Target, a bacterial cytoplasmic protein or possibly one domain of it: MGEKKDHLKKLSELSEKIMALANSIRQAEKDMESTLRDEIEARDLQNVKERMKAVEETLCVLQEEVGHVEAEHYKKAKETH

Starting design, an 81-residue minibinder: SFKKLIKLVKKALKQSDDLIDDFDDVIDSQKKLDDDDEELKKNTIKQLKAFRKKFVDIRDVLKDIKKFIKEELEEEEKENN

The two are predicted to dock like this:
């Protein structure tokens, strides 16, 4: 395969992996709320949830930026064909 | 650019490290509880450790993503020179 085709495939795989991590965090937050709400102090639960949301948000921004890099590579490929 | 992607991955890694530390703090607090229900306490700690492990695994994936992005940045720099 050509070098440009491999690059786009790698970026697509990266995007999928990042989204899977974000979904795993979202699901873990729901699971943690349902299983630990009455088992640990509310402050501890809130602190962990806020950090989980921060990681999730950063992954969402990262996934968006991968999309921008993908668009740049696709645009370059069209211009040079 | 890959430069922006690296910054975002590093941010996500730091947030993940802080989250794992928060889990450790909550686990330690749970161990110190003067609670008559030892079985419930043990189950709560077991659940906290399971969530902690999930985020350790997420952090490991983020480290792999960082490595991939660093390699792509280095490759891009070679092509521009």
């Amino acid at each position: 395969m050509g070098e440009k085709k491999d690059h786009l495939k790698k970026l697509s795989e990266l995007s999928e992996k990042i989204m899977a991590l974000a979904n795993s965090i979202r699901q873990a937050e729901k699971d943690m709320e349902s299983t630990l709400r009455d088992e640990i102090e509310a402050r501890d639960l809130q602190n962990v949830k806020e950090r989980m949301k921060a990681v999730e948000e950063t992954l969402c921004v990262l996934q968006e930026e991968v999309g921008h890099v993908e668009a740049e590579h696709y645009k370059k490929a069209k211009e040079t064909h | 650019s890959f430069k922006k992607l690296i910054k975002l991955v590093k941010k996500a890694l730091k947030q993940s490290d802080d989250l794992i530390d928060d889990f450790d703090d909550v686990i330690d607090s749970q161990k110190k509880l003067d609670d008559d229900d030892e079985e419930l306490k043990k189950n709560t700690i077991k659940q906290l450790k399971a969530f902690r492990k999930k985020f350790v695994d997420i952090r490991d994936v983020l480290k792999d993503i960082k490595k991939f992005i660093k390699e792509e940045l280095e490759e891009e720099e070679k092509e521009n020179n």

The site on the target was almost entirely helical. It offered nonpolar side chains such as L14, L21, I25, M32, L36, V48, M52, L62 and V69, interspersed with charged ones such as K10, E39, D44, R51 and E65. All structures and outcomes were computed rather than measured, with each swap judged by how a model rated the predicted interface. The binder had two helices, and the model could not place the starting design on the target with confidence.

The first candidate, L5K, was predicted to weaken binding relative to the start. It put a charged side chain in place of a nonpolar one early in the binder's first helix. Neither version had a reliable pose, so contacts could not explain the result.

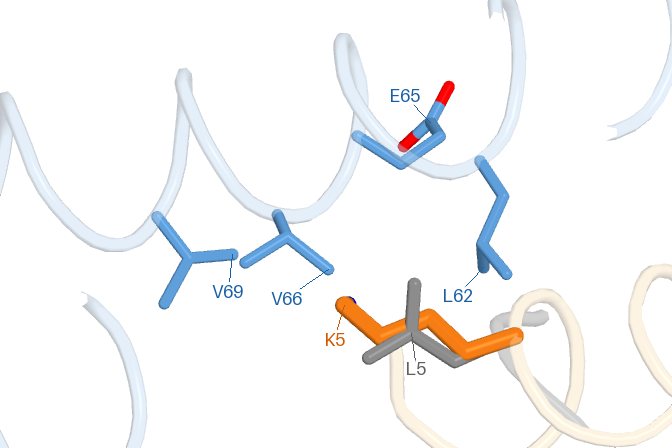
The L5K swap with target L62, E65, V66 and V69, showing the old side chain in gray, the new one in orange and target residues in blue. The close-ups each come from a single predicted structure, whose polar contacts are dashed; the description keeps to bonds found in a majority of the models.

F2L, also made from the start, was less likely to bind, by the model. This swap kept the beginning of the first helix nonpolar but removed an aromatic ring. The binder's placement remained uncertain, and the swap was dropped.

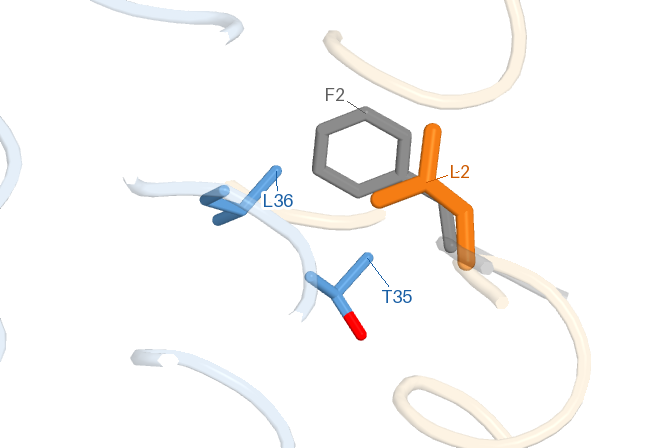
The F2L swap with target T35 and L36, with the old binder laid onto the new pose.

K4E was predicted to diminish binding. It reversed a charge on the first helix, again without a trustworthy pose to interpret. The starting sequence remained the best design so far.

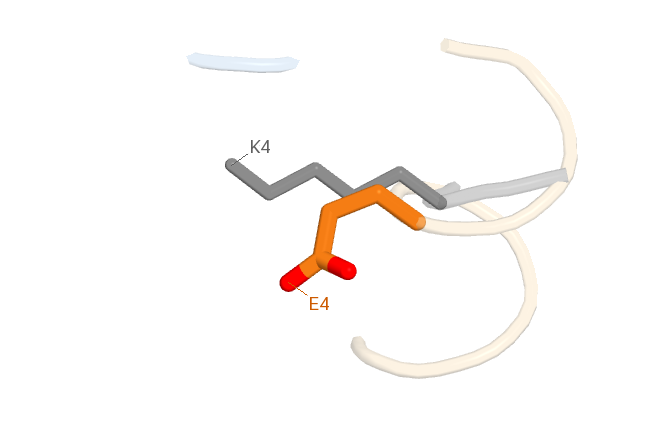
The K4E swap, with the old binder laid onto the new pose and no target residue near enough to draw.

V9A was predicted to strengthen binding and was carried forward. The binder now took up a defined position, in which A9, on the first helix, only grazed target L62. So faint a contact was unlikely to contribute much itself. The branched valine may have crowded the interface, or alanine may have helped through its greater tendency to form helices.

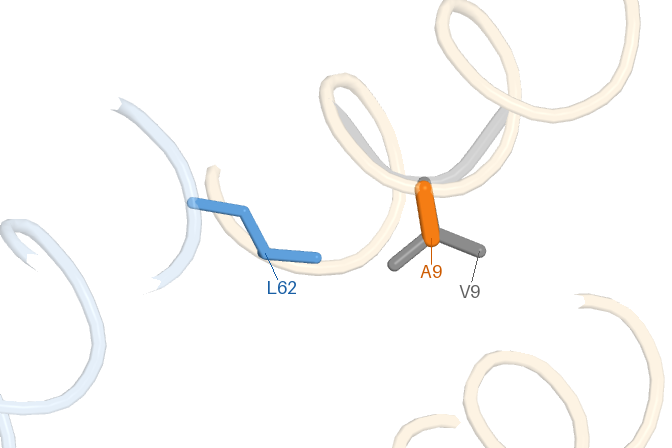
The V9A swap with target L62.

F55M was predicted to be severely damaging compared with the V9A design. On the second helix, binder F55 had rested against target I25, A28 and M52, and with methionine there the model no longer settled on a pose. A broad, rigid ring probably filled this nonpolar patch in a way that a slender, flexible chain could not. The phenylalanine stayed.

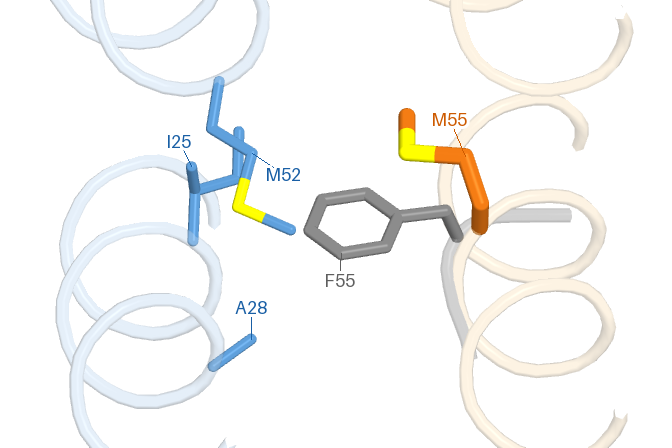
The F55M swap with target I25, A28 and M52, with the variant laid onto the earlier design's pose.

L5M was predicted to boost binding and joined V9A in the best design so far. Both leucine and methionine lay against target L62, E65, V66 and V69. Elsewhere, binder L8 lost contact with target E65, and binder T44 lost its hydrogen bond to target E39. With no new partners, the contacts did not explain the gain, though methionine may have adapted better to the same surface. That surface was mostly nonpolar, which could also account for the earlier result with lysine.

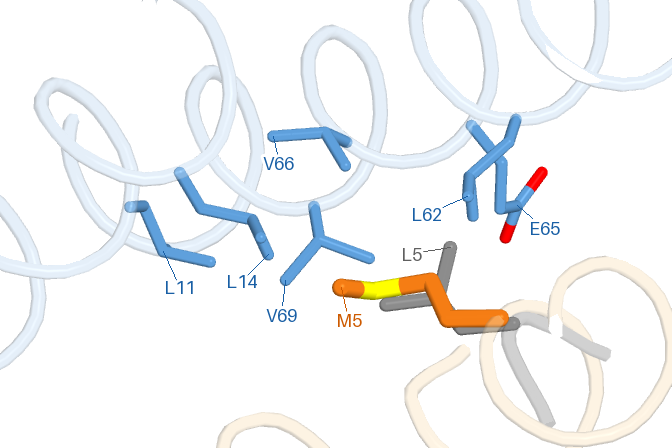
The L5M swap with target L11, L14, L62, E65, V66 and V69.

The next candidate, D36K, was predicted to be advantageous and was kept. Binder position 36 sat in the loop between the helices, where neither residue made a lasting contact with the target. The hydrogen bond from binder T44 to target E39 returned. Any benefit was presumably indirect, perhaps from easing repulsion within a very acidic stretch of the binder.

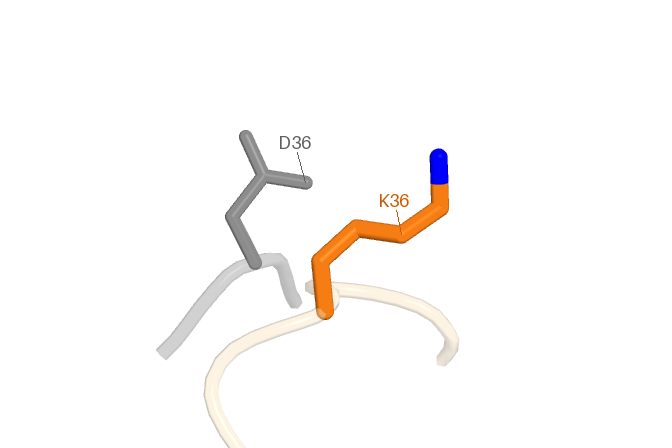
The D36K swap, with no target residue near enough to draw.

D64Y was predicted to be tolerated, leaving binding about the same. Binder D64, on the second helix, had only brushed target K17, and tyrosine found no consistent partner. Neighbouring binder I65 also lost its contact with target K17. The added ring apparently had little to engage at this position, and it was not adopted.

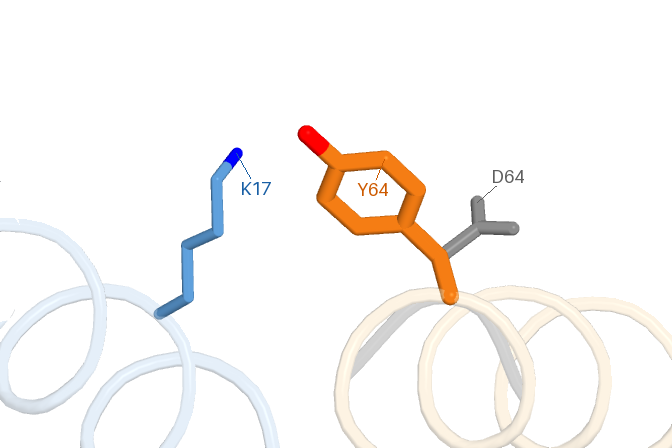
The D64Y swap with target K17.

S1A was predicted to weaken binding. At the binder's N-terminus, S1 had made a backbone hydrogen bond to target E65, whereas alanine only skimmed target E65 and V69. Although the bond involved the backbone, serine may have helped hold the chain end in a suitable geometry, and it was retained.

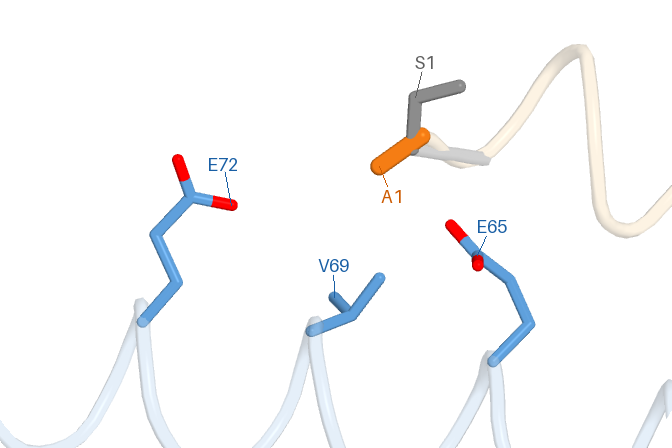
The S1A swap with target E65, V69 and E72.

With E72M, the design was more likely to bind, by the model, and it became the best design so far. Late in the second helix, binder E72 had touched and hydrogen-bonded to target H7 and formed a salt bridge with target K10. Methionine instead lay against target K10 and L11, while the bond from binder T44 to target E39 disappeared again. Covering a leucine and the hydrocarbon stem of a lysine was plausibly worth more than polar pairings that had to compete with water.

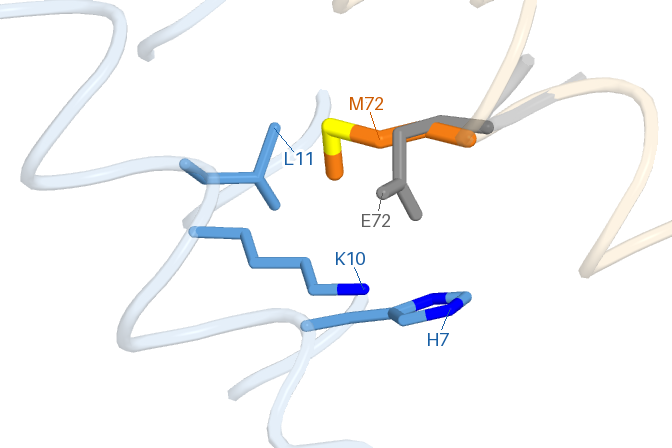
The E72M swap with target H7, K10 and L11.

F2K was predicted to diminish binding sharply and was discarded. The ring of binder F2 had leaned on target V69 and H73. Lysine still reached the valine and formed a hydrogen bond to the histidine. Farther away, binder T44 regained its bond to target E39, and binder D22 lost its packing against target R51. The added hydrogen bonds evidently did not make up for the ring. Together with the less interpretable leucine result, this suggested a preference for an aromatic side chain here.

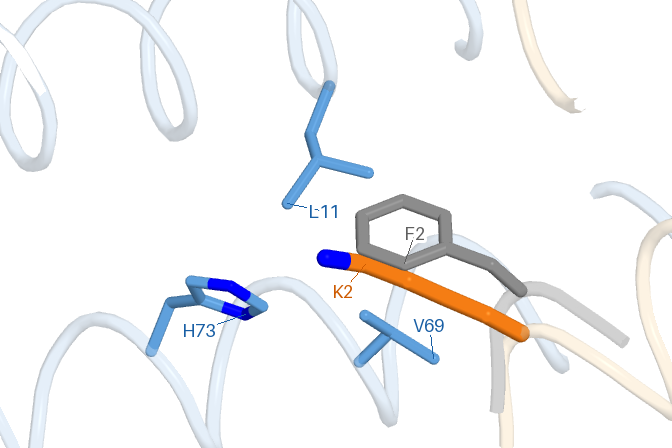
The F2K swap with target L11, V69 and H73.

S1Y was predicted to weaken binding greatly. Tyrosine settled against target V69, but the backbone hydrogen bond to target E65 vanished, and binder F2 lost both target V69 and H73. The bond from binder T44 to target E39 reappeared. The bulky new ring seemed to displace its neighbour from a useful position. Both replacements for serine had now given up the same backbone bond, and serine stayed.

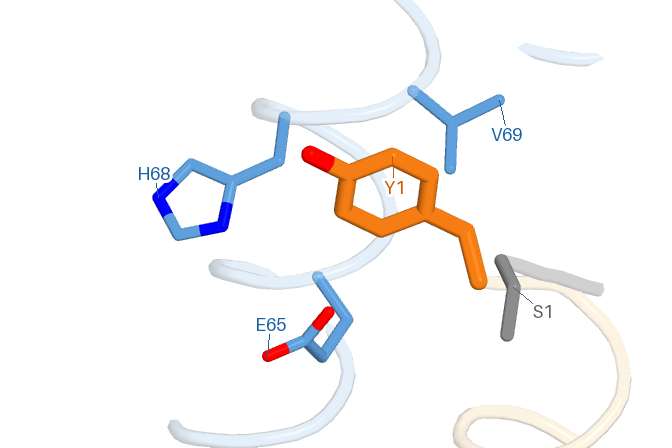
The S1Y swap with target E65, H68 and V69.

The candidate L48R+F51Y+F55L was predicted to be damaging and was not kept. All three swaps lay on the second helix. Binder R48 traded leucine's contact with target L36 for a hydrogen bond to the backbone of target E39. Binder Y51 kept target M32 and L36, lost target D31 and T35, and both touched target A28 and bonded to its backbone. Binder L55 scarcely reached target M52 and no longer met target I25 or A28. Across the binder, F23 shifted from target M32 and M52 to target L36. Poorer filling of the nonpolar centre was a likely cause, consistent with F55M, but no single swap could be blamed.

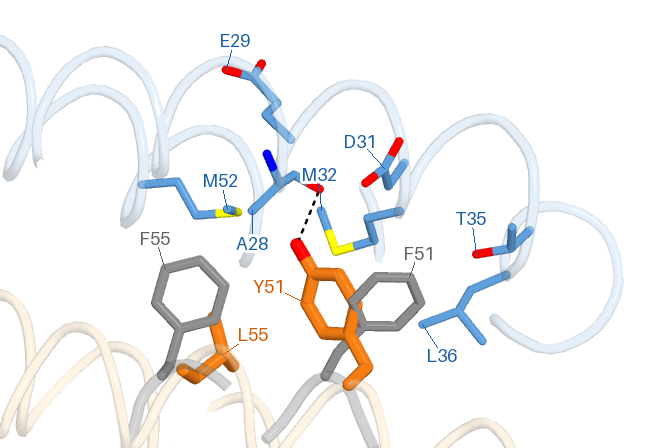
The F51Y and F55L swaps with target A28, D31, M32, T35, L36 and M52.

D22K+F23I+I69W was predicted to leave binding essentially unchanged. On the first helix, binder K22 replaced a salt bridge to target R51 with one to target D44, while lying along target N47 and R51. Binder I23 kept target V48 but lost target M32 and M52. On the second helix, binder W69 extended beyond target L14 to target I18, L62 and V66. Several other contacts shifted, with binder F55 gaining target M32 and binder L19 losing target V48, for example. Gains around the larger side chain may have offset losses around the smaller one, but the swaps were not tested apart, and none was carried forward.

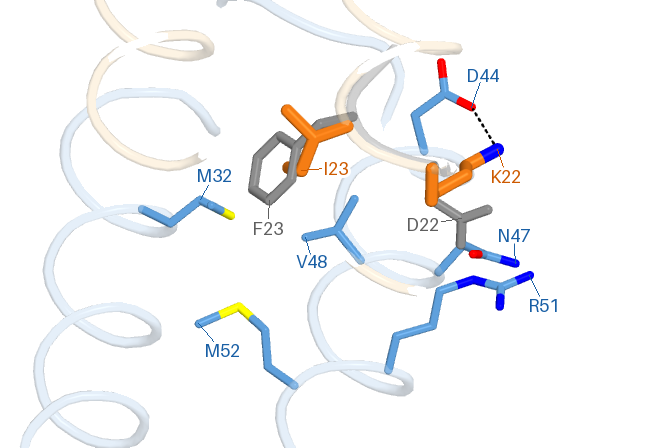
The D22K and F23I swaps with target M32, D44, N47, V48, R51 and M52.

L8S made the design less likely to bind, by the model. Binder L8, on the first helix, had covered target V61 and L62. Serine kept only the latter and hydrogen-bonded to target E65, which in turn lost its interactions with binder S1 and K4. Binder T44 regained its bond to target E39. The small polar residue appeared to sacrifice nonpolar coverage and disturb its neighbours, so leucine stayed.

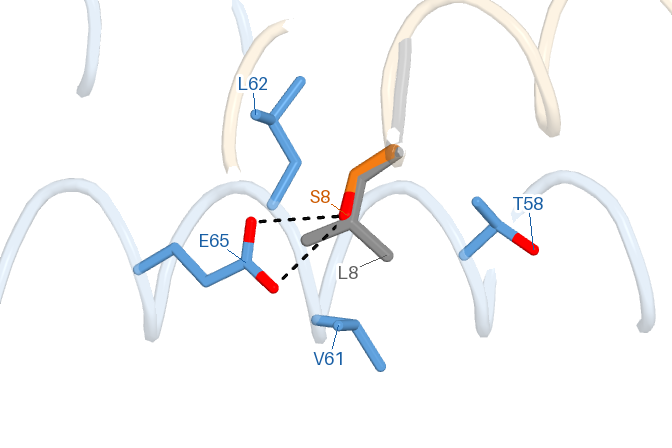
The L8S swap with target T58, V61, L62 and E65.

L48Y was predicted to be highly damaging and was rejected. Tyrosine kept leucine's contact with target L36 and added target I40, while binder F23 lost target M52. These changes did not readily explain so large an effect. The ring may have been too bulky for the helices to seat closely, and the same contact with target M52 had been lost in the candidate containing L48R.

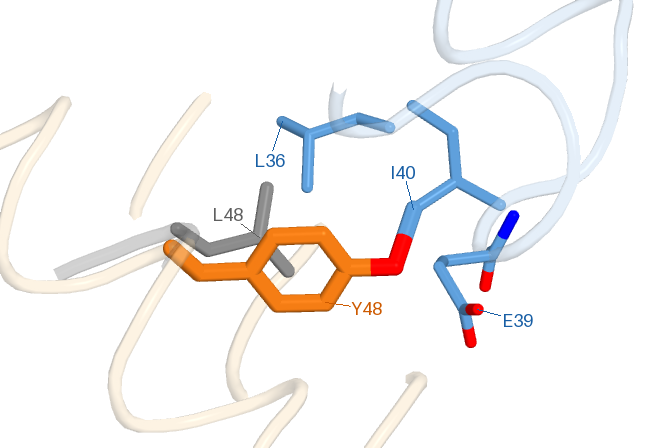
The L48Y swap with target L36, E39 and I40.

K4L+D22T+S29K was predicted to strengthen binding, and all three first-helix swaps entered the best design so far. Binder L4 stayed against target E65 without lysine's salt bridge. Binder T22 stayed against target R51, with a hydrogen bond replacing aspartate's salt bridge. Binder S29 had lacked a stable partner, whereas K29 formed a salt bridge with target D44, despite lying near the like charge of target R43. Binder T44 recovered its bond to target E39, and binder D18 lost contact with target R51. The new charge pair may have usefully extended the interface, but the credit belonged to the set.

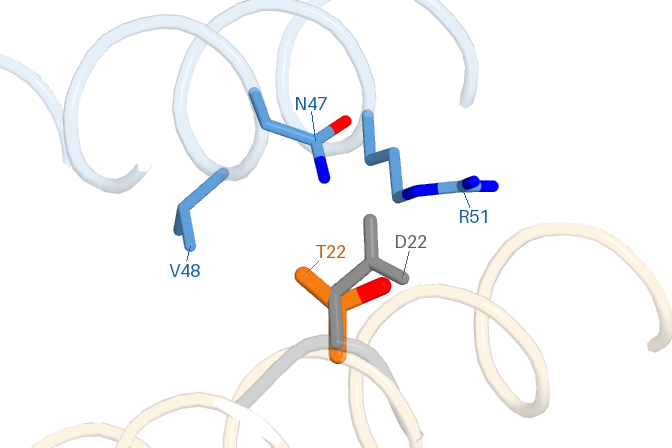
The D22T swap with target N47, V48 and R51.

T22D+K29S+M72E was predicted to diminish binding and was not adopted. It restored three starting residues while keeping binder L4. Binder D22 regained its salt bridge to target R51, and binder D18 formed one too, but binder S29 had no link to target D44. Binder E72 hydrogen-bonded to target H7 in place of methionine's contacts with target K10 and L11, and binder E75 lost its bonds to target H7 and K10. The result agreed with the earlier benefit of E72M, though it could not show whether the other two reversions mattered.

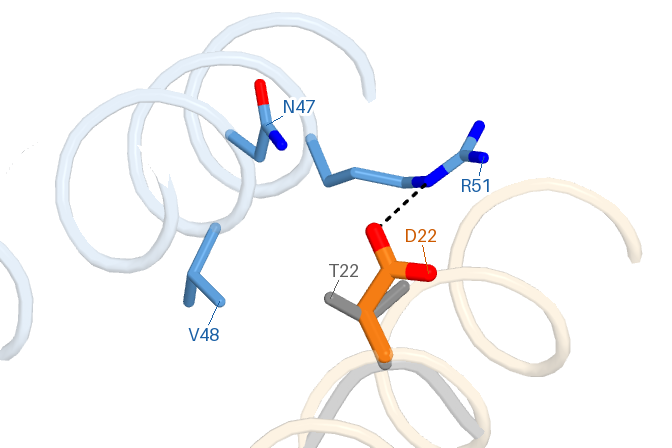
The T22D swap with target N47, V48 and R51.

The best design overall carried K4L+L5M+V9A+D22T+S29K+D36K+E72M. It had a confidently modelled interface and was far more likely to bind, by the model, than the start.

Final sequence: SFKLMIKLAKKALKQSDDLIDTFDDVIDKQKKLDDKDEELKKNTIKQLKAFRKKFVDIRDVLKDIKKFIKEMLEEEEKENN

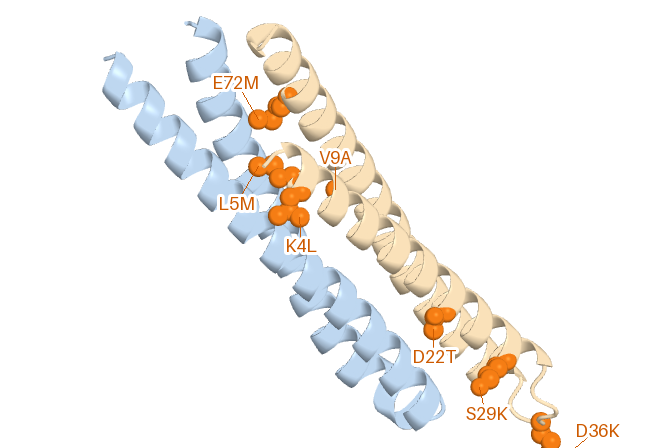
The whole final complex, with the target in pale blue, the binder in pale orange and side chains that differ from the start as orange spheres.

Taken together, the predictions favored two helices presenting a long, mostly nonpolar face to this target. At its centre, binder F23, F51 and F55 covered the patch around target I25, A28, M32, L36, V48 and M52. The clearest preferences there were for phenylalanine at binder position 55 and for leucine over a larger residue at 48. Binder I58, V61, L62, I65, F68 and I69 continued the face along target L21 and L14, although none was tested alone. At binder position 72, methionine was preferred to glutamate beside target K10 and L11.

Along the target stretch from V61 to H73, the predictions favored a binder with serine at position 1, an aromatic ring at 2, methionine at 5, leucine at 8 and a small alanine at 9. Lysine was preferred to aspartate at binder loop position 36, and binder L4, T22 and K29 were favored as a group facing target E65, R51 and D44. The changes to avoid, by the model, were bulk at binder positions 1 and 48, loss of the rings at 2 and 55, and polar replacements at 2, 5 and 8, even where these offered a new hydrogen bond.